The target is a lipid/polyisoprenoid-binding YceI-like domain-containing protein from Acetobacteraceae.

Target sequence: MRFSLRSVFTAIALSCSVPAVASAQVVTDASQIQPGYYRVEPQHTQVSFTVLHFGFSVFEGLFSGASGVLRLDPRQPEASSLSVSVPVSSVLTTNSKLMEELKGSEWLAAGQFPKAEFVSVSVKQTGPNDALVSGNLTLHGITHPETLRVHFLGAGVNMLDKKYTVGFDATATIRRSDFGVRMFIPYVSDEVELRIAAAFERQDVAVPAGSDDR

Starting nanobody, numbered sequentially along the chain: QVQLVETGGGLVQAGGSLRLSCAASGRTFSDYIIAWFRQAPGTEREFVALIFWNGNSFYADSVKGRFVISRDNDKNMAYLQMNSLKSEDTAIYYCGATRNRNLFIIYLPDEFDYWGQGTQVTVSS

The two are predicted to dock like this:
């Protein structure tokens, strides 16, 4: 008794008749990003930080609620610029007493200094999807130069809100003593490792004067 | 389980020195972090200094470079050497003991399990 291999392939071919994906392709080459002005998408932008406790225990927290603007020029990536702000009061840890203390006067003093701010000064492309972004970080009322190691993840139309969106991750190492945050150095490390997930939504081109579009 | 008694307070002129002592009773003194706190009238208890079981220490910014905390585990004693005293150092000084593991919050008075009665330090101008 011979089974027809044609019948099996025909059944598989009918399964392959499922409609082809017609959605916009996700771009993974940074040279193909749409140029323009972008705003932070806060639901997909988080800043994690880690410090060492006695040099052998990692402690981790998060900041959220970021806002800001990004100017991208994929033809001249080094002409790109970034300005972002993160509310210090957004800090989240696994310990609620620590969350309150981090916002307090011994740590970040969120009542006096409510925002962490980063303003880029220069962008240096280091690879097809990689850059060093140097800029000024203001934290705890002190401004200090810092460098972000940025990696482009992808760009495309977000299917949930129809906005052209670009995604990055970034890392940095900062010293909290450069910002006057000295509590328990060196037993809580001076070095703070930052890991950033960032999303930006492209802004529509403004229409000429004489429209209601703001 | 641990009793603490502070001694060595008193009246001193600005620029002077005092040495506070904290005597502990009970076993396992060497297992505790020992700290000094102070309370001025109309204020809450504030952190001054702490010392770990191995002799490593940490100071509040307001006293760093002027105060020295130490301990003698064999005698169940901790000490606070206070130099270059200022009028703002006037307070009741308390010795506290804890086994707390969270350094981020260990400067909070609520993180301490045992307290002494306190000793008055008065700095005259």
């Amino acid at each position: 008794m011979r089974f027809s291999l044609r019948s099996v392939f025909t059944a598989i071919a009918l399964s392959c008749s499922v409609p082809a994906v017609a959605s916009a392709q996700v771009v993974t080459d940074a040279s193909q990003i749409q140029p323009g002005y972008y705003r932070v998408e806060p639901q997909h932008t988080q800043v994690s930080f880690t410090v060492l406790h006695f040099g052998f225990s990692v402690f981790e927290g998060l900041f959220s609620g970021a806002s800001g603007v990004l100017r991208l020029d994929p033809r001249q990536p080094e002409a790109s610029s970034l300005s972002v702000s993160v509310p210090v009061s957004s800090v989240l840890t696994t310990n609620s007493k620590l969350m309150e203390e981090l916002k307090g006067s011994e740590w970040l003093a969120a009542g006096q200094f409510p925002k962490a701010e980063f303003v880029s000064v220069s962008v240096k492309q280091t690879g097809p999807n990689d850059a060093l972004v140097s800029g000024n970080l203001t934290l705890h009322g002190i401004t200090h130069p810092e460098t972000l190691r940025v990696h482009f993840l992808g760009a495309g139309v977000n299917m949930l809100d129809k906005k052209y969106t670009v995604g990055f991750d970034a890392t940095a190492t900062i010293r909290r003593s450069d910002f006057g945050v000295r509590m328990f150095i060196p037993y809580v490390s001076d070095e703070v490792e930052l890991r950033i997930a960032a999303a930006f939504e492209r802004q529509d081109v403004a229409v000429p004067a004489g429209s209601d579009d703001r | 389980q641990v009793q603490l008694v502070e001694t060595g307070g008193g009246l001193v002129q600005a620029g002077g020195s005092l040495r506070l002592s904290c005597a502990a009773s009970g076993r396992t003194f060497s297992d505790y972090i020992i700290a000094w706190f102070r309370q001025a009238p109309g204020t809450e208890r504030e952190f001054v200094a702490l010392i770990f079981w191995n002799g490593n220490s940490f100071y509040a910014d307001s006293v760093k470079g002027r105060f020295v905390i130490s301990r003698d585990n064999d005698k169940n004693m901790a000490y606070l050497q206070m130099n270059s005293l200022k009028s703002e150092d006037t307070a009741i000084y308390y010795c506290g003991a804890t086994r707390n593991r969270n350094l981020f919050i260990i400067y909070l008075p609520d993180e301490f399990d045992y307290w002494g009665q306190g000793t008055q330090v008065t700095v005259s101008s």

All structures and binding outcomes described here were computed, not measured.

## Variant 1

Changing the binder's isoleucine 105 to threonine and glutamate 111 to serine was predicted to diminish binding. Both sit in CDR3, where Ile105 had packed against Lys97, Leu98 and Glu101 on a target helix, and Glu111 had formed a salt bridge with Lys97. The variant could not be placed reliably, perhaps because it gave up both nonpolar surface and a complementary charge. The starting design was kept.

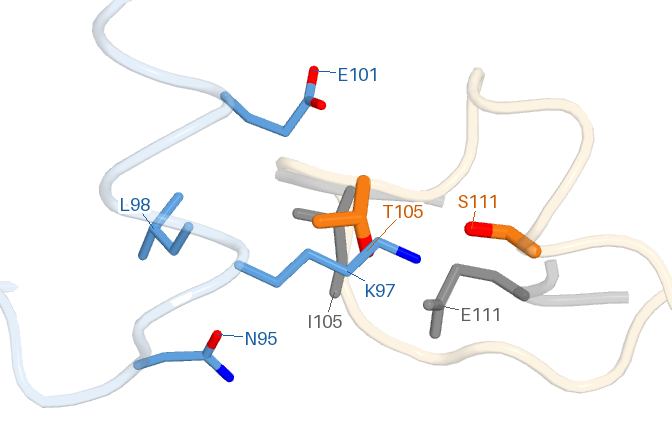
Isoleucine 105 to threonine and glutamate 111 to serine near target Lys97, Leu98 and Glu101, with old side chains gray, new ones orange and target residues blue. Each close-up shows one of several predicted models, with close polar atoms joined by dashes; the description keeps to bonds found in a majority of the models.

## Variant 2

With phenylalanine 104 changed to tyrosine and isoleucine 105 to leucine, the nanobody was predicted to bind far more tightly. The new ring at 104 still lay against target Phe59, Leu98 and Val188, but left Val51 and Trp107 for His53. Leu105 kept isoleucine's partners on the helix.

Elsewhere, binder Tyr107 gained packing against target Trp107 and binder Asp110 formed a salt bridge with Lys97, while the backbone of binder Leu103 lost its hydrogen bond to His53. CDR3 may have settled into a better fit, though neither substitution can be credited alone. Both were carried forward in the new best design so far.

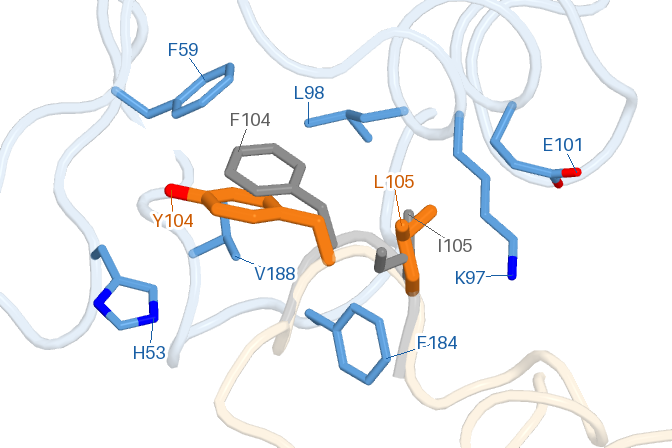
Phenylalanine 104 to tyrosine and isoleucine 105 to leucine, among target His53, Phe59, Lys97, Leu98 and Val188.

## Variant 3

Taking tyrosine 104 back to phenylalanine, along with leucine 108 to tryptophan, came out far behind in the prediction. Phe104 regained target Trp107. Leu108 had touched only target Glu101, whereas the tryptophan hydrogen-bonded to it and also reached Lys97 and Glu100.

However, binder Ser57 lost its backbone hydrogen bond to target Tyr187, Leu105 came away from target Leu98, and binder Asp61 ended up near the like-charged Glu106 of the target. The new contacts may have come at the price of a shifted interface.

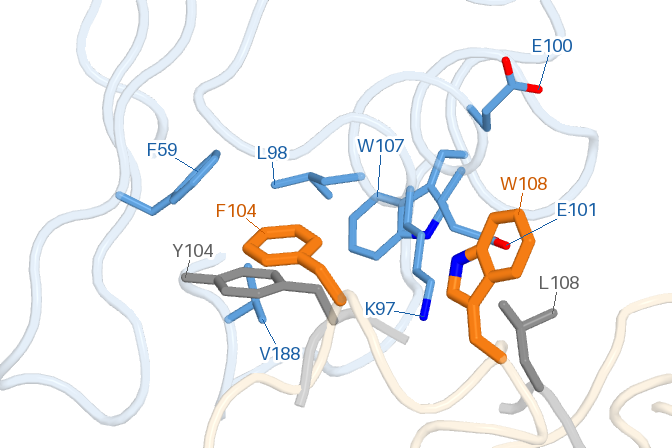
Tyrosine 104 to phenylalanine and leucine 108 to tryptophan, with target Phe59, Lys97, Glu100, Glu101 and Trp107.

## Variant 4

Leucine 105 to isoleucine, paired with glutamate 111 to arginine, was expected to reduce affinity sharply, and no dependable pose emerged. Isoleucine had fitted against the helix in the starting design, so the charge reversal is the likelier cause. It replaced a salt-bridge partner of target Lys97 with another positive charge.

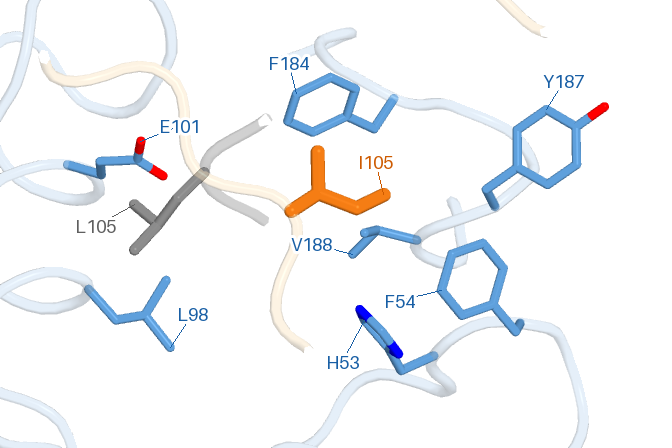
Leucine 105 to isoleucine, shown with target residues including Leu98, Glu101 and Phe184.

## Variant 5

The variant carrying leucine 103 to valine and leucine 108 to threonine was predicted to bind more weakly. Leu103 had lain among target His53, Phe54, Phe184, Tyr187 and Val188. The shorter valine no longer reached Tyr187 or Val188, although its backbone hydrogen-bonded to His53. Thr108 stayed against target Glu101 and added a hydrogen bond to Lys97. These polar gains apparently did not make up for the lost packing.

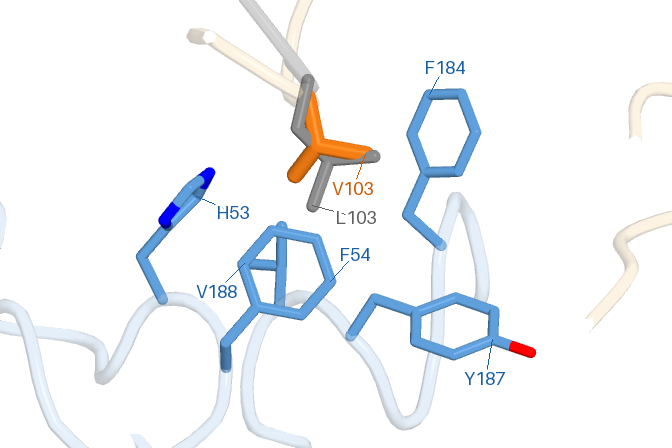
Leucine 103 to valine, among target His53, Phe54, Phe184, Tyr187 and Val188.

## Variant 6

Serine 57 to isoleucine in CDR2 and isoleucine 106 to aspartate in CDR3 together diminished predicted binding greatly, leaving the binder's position uncertain. Ser57 had hydrogen-bonded through its backbone to target Tyr187, and Ile106 had rested on target Phe184. A carboxylate is a poor partner for that ring, and a branched side chain at 57 might disturb the local backbone.

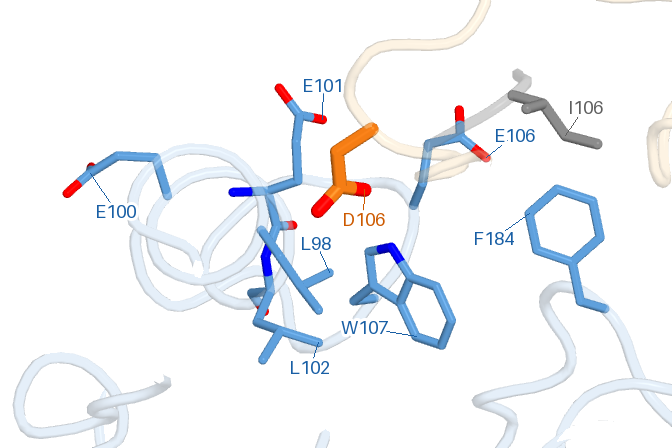
Isoleucine 106 to aspartate, laid onto the earlier design's pose, with target Glu101, Glu106, Trp107 and Phe184.

## Variant 7

When phenylalanine 52 was changed to glutamine and tyrosine 107 to histidine, the design fell far behind in the prediction and had no reliable pose. Phe52, in CDR2, had packed against target Phe54 and Tyr187. Tyr107 had hydrogen-bonded to target Glu101 and Trp107 while lying against Glu106, Trp107, Met183 and Phe184. Glutamine probably suits an aromatic patch poorly, and histidine lacks tyrosine's reach.

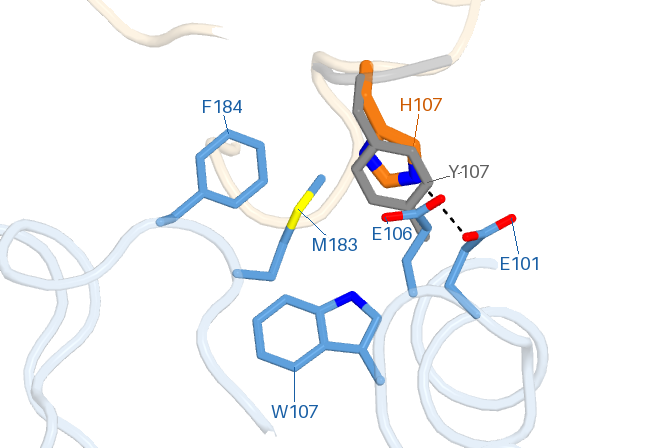
Tyrosine 107 to histidine, beside target Glu101, Glu106, Trp107, Met183 and Phe184.

## Variant 8

Combining serine 57 to isoleucine with leucine 108 to tryptophan was predicted to weaken binding considerably. The model could not settle on a complex, so the fate of the Ser57 bond to target Tyr187 and of the Leu108 contact with target Glu101 is unknown. Each substitution had already appeared in a variant that fared badly, so either could be responsible.

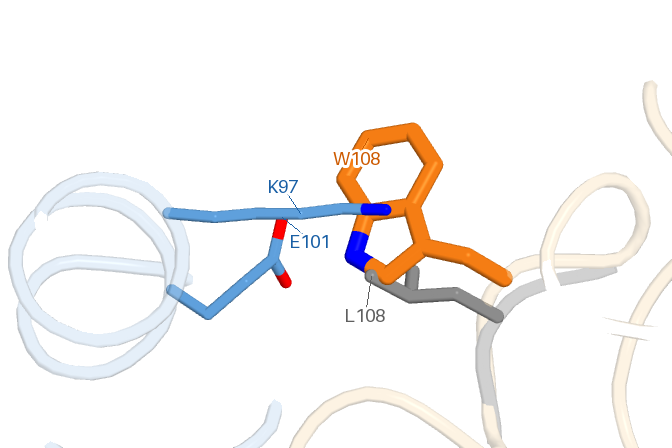
Leucine 108 to tryptophan, laid onto the earlier design's pose, near target Lys97 and Glu101.

## Variant 9

Tyrosine 104 to histidine, together with leucine 108 to tyrosine, was expected to reduce affinity greatly. No trustworthy pose was found. A smaller, more polar ring may fill the space among target His53, Phe59, Leu98 and Val188 less well, and position 108 had again been given a bulky aromatic beside target Glu101.

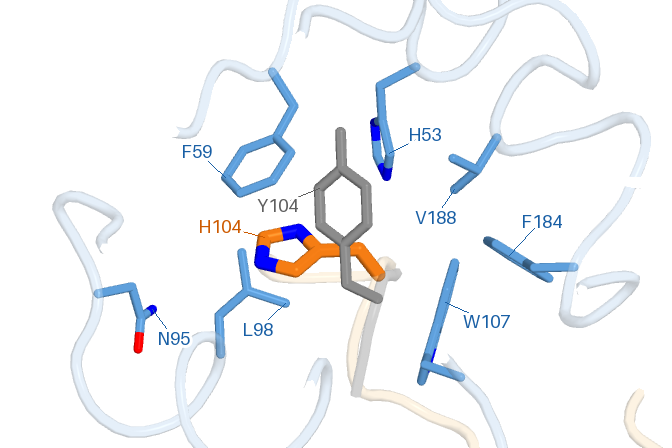
Tyrosine 104 to histidine, among target His53, Phe59, Leu98, Trp107 and Val188.

## Variant 10

Changing tyrosine 32 to phenylalanine and tyrosine 104 to leucine put the nanobody far behind in the prediction. Position 32, in CDR1, had no persistent contact with the target before or after. Leu104 kept all of the tyrosine's partners and added target Trp107, so the contacts do not explain the drop. The site may prefer a flat ring with a hydroxyl, though an indirect effect from position 32 is also possible.

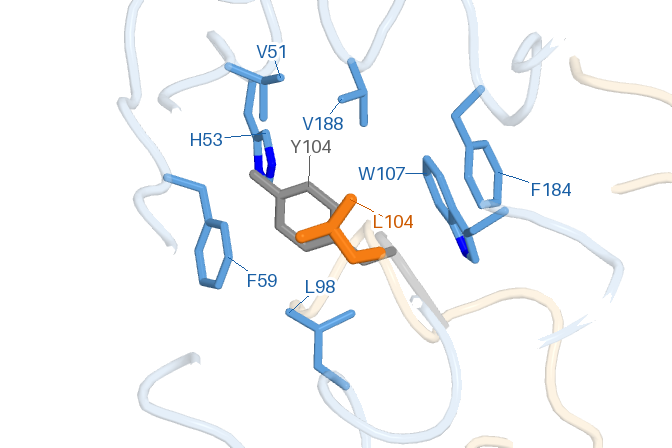
Tyrosine 104 to leucine, with target Val51, His53, Phe59, Leu98, Trp107 and Val188.

## Variant 11

With leucine 105 changed to serine and glutamate 111 to aspartate, the design was predicted to bind much more weakly. Ser105 hydrogen-bonded to target Glu101 and touched Phe184, but gave up leucine's packing along the helix. Asp111 retained the salt bridge with target Lys97, yet lay close to the negative charge of Glu101. Binder Leu103 also came away from target His53 and Phe54, suggesting that the disturbance spread along CDR3.

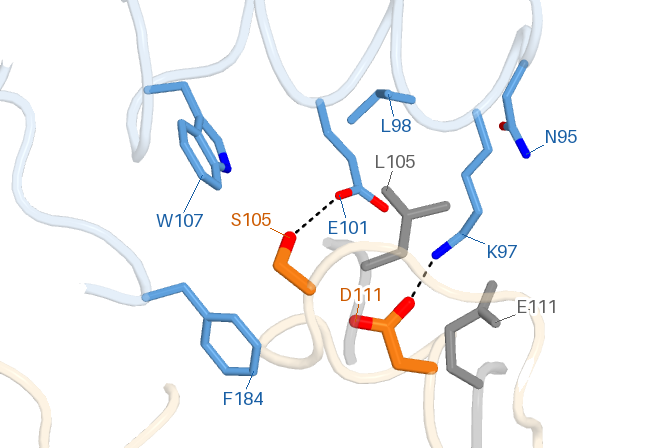
Leucine 105 to serine and glutamate 111 to aspartate, near target Lys97, Leu98, Glu101 and Phe184.

## Variant 12

Phenylalanine 52 to methionine, with asparagine 102 to aspartate, was predicted to boost binding. Met52 kept the contacts with target Phe54 and Tyr187, as a flexible nonpolar side chain plausibly could. In CDR3, Asn102 had only grazed target Asn95, whereas Asp102 packed against His53.

Binder Leu103 traded its packing on His53 for a restored backbone hydrogen bond to it, while binder Leu50 left target Phe184 and binder Phe58 left Tyr187. A better arrangement around His53 may explain the gain, but the substitutions were not tested separately. This became the best design so far, and both were carried forward.

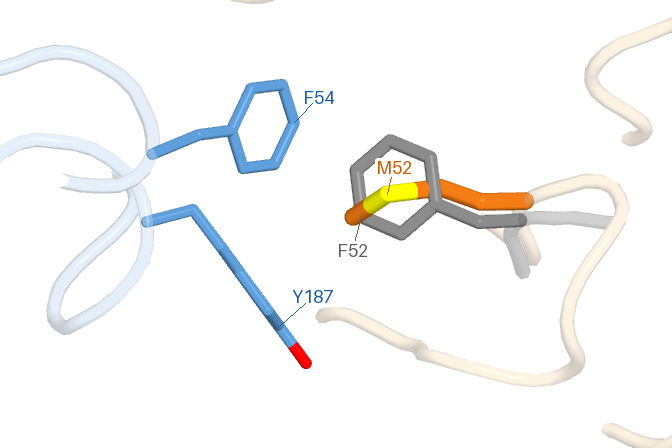
Phenylalanine 52 to methionine, beside target Phe54 and Tyr187.

## Variant 13

Arginine 101 to glutamate and leucine 105 to methionine were together expected to reduce affinity markedly. The binder's residue 101 only brushed target His53 before, and His53 and Phe54 afterwards. Met105 kept leucine's partners on the helix. Binder Ser57 lost its backbone hydrogen bond to target Tyr187, but the contacts otherwise say little about so large a drop.

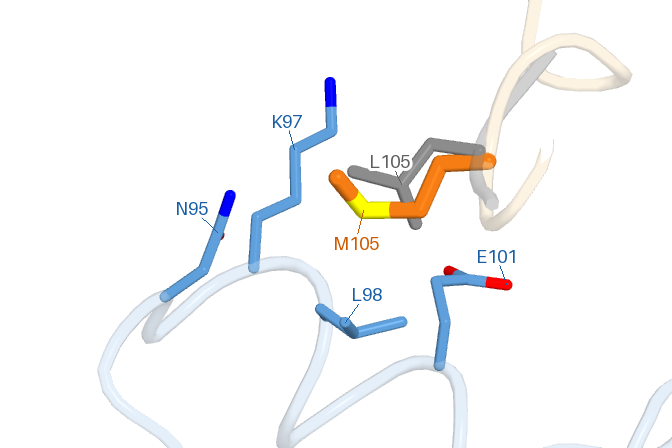
Leucine 105 to methionine, with target Asn95, Lys97, Leu98 and Glu101.

## Variant 14

The pairing of tyrosine 107 to asparagine with glutamate 111 to glutamine came out far behind in the prediction, without a credible pose. Asparagine is probably too short to bridge target Glu101, Trp107 and the Met183–Phe184 loop as the tyrosine had. Glutamine keeps glutamate's shape but lacks the charge that had paired with target Lys97.

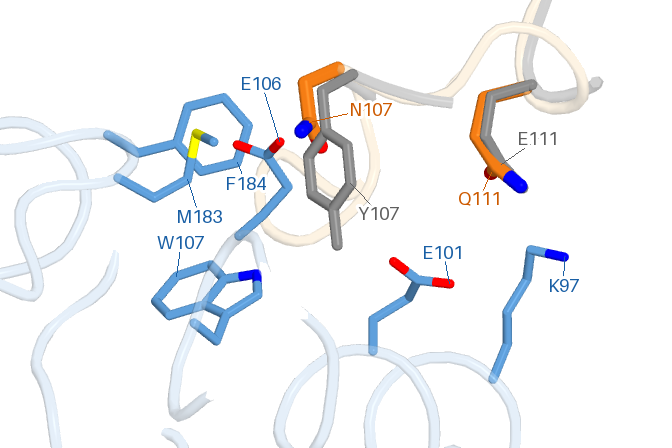
Tyrosine 107 to asparagine and glutamate 111 to glutamine, with target Lys97, Glu101, Trp107, Met183 and Phe184.

## Variant 15

Aspartate 102 to threonine and leucine 105 to proline were predicted to diminish binding severely, and the complex could not be modelled with confidence. Asp102 had lain against target His53, and Leu105 against Lys97, Leu98 and Glu101. Proline offers less reach and constrains the backbone, which may have bent CDR3 out of its binding shape.

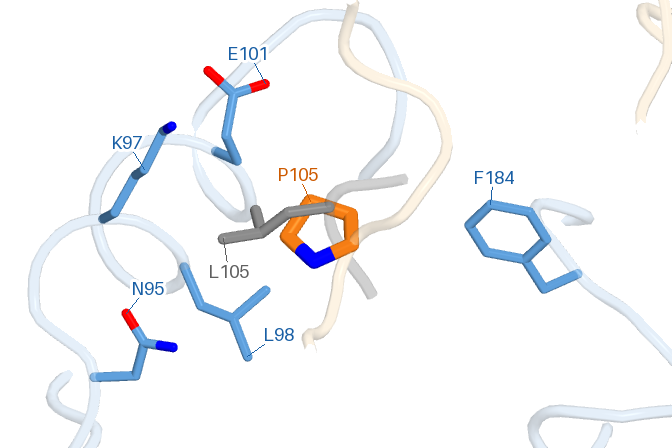
Leucine 105 to proline, laid onto the earlier design's pose, near target Lys97, Leu98 and Glu101.

## What the target wants

The best design overall was variant 12, carrying Met52, Asp102, Tyr104 and Leu105. It had a confidently modelled interface and was predicted to bind far more tightly than the starting nanobody.

Final sequence: QVQLVETGGGLVQAGGSLRLSCAASGRTFSDYIIAWFRQAPGTEREFVALIMWNGNSFYADSVKGRFVISRDNDKNMAYLQMNSLKSEDTAIYYCGATRNRDLYLIYLPDEFDYWGQGTQVTVSS

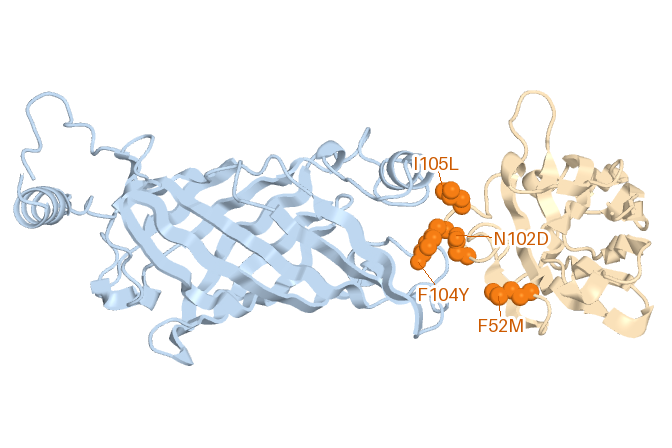
The final complex, with the target pale blue, the binder pale orange and the side chains that differ from the start as orange spheres.

Because substitutions always came in pairs, single-position preferences remain inferences. The predictions favor a largely nonpolar CDR3 core: leucine at 103 reaching target Phe54, Phe184 and Tyr187, tyrosine at 104 against His53, Phe59, Leu98 and Val188, leucine at 105 on the helix, and isoleucine at 106 on Phe184. Tyrosine at 107 supplies both packing and hydrogen bonds to target Glu101 and Trp107.

Around that core, they favor aspartate at 102 beside target His53, a modest leucine at 108, and Asp110 and Glu111 facing target Lys97. In CDR2, they favor a nonpolar residue such as methionine at 52, and serine at 57 with its backbone bonded to target Tyr187.

They disfavor shorter or more polar side chains at 103 to 107, proline at 105, bulky aromatics at 108, isoleucine at 57, and shortening, neutralizing or reversing the acid at 111. Extra local contacts alone did not guarantee tighter predicted binding.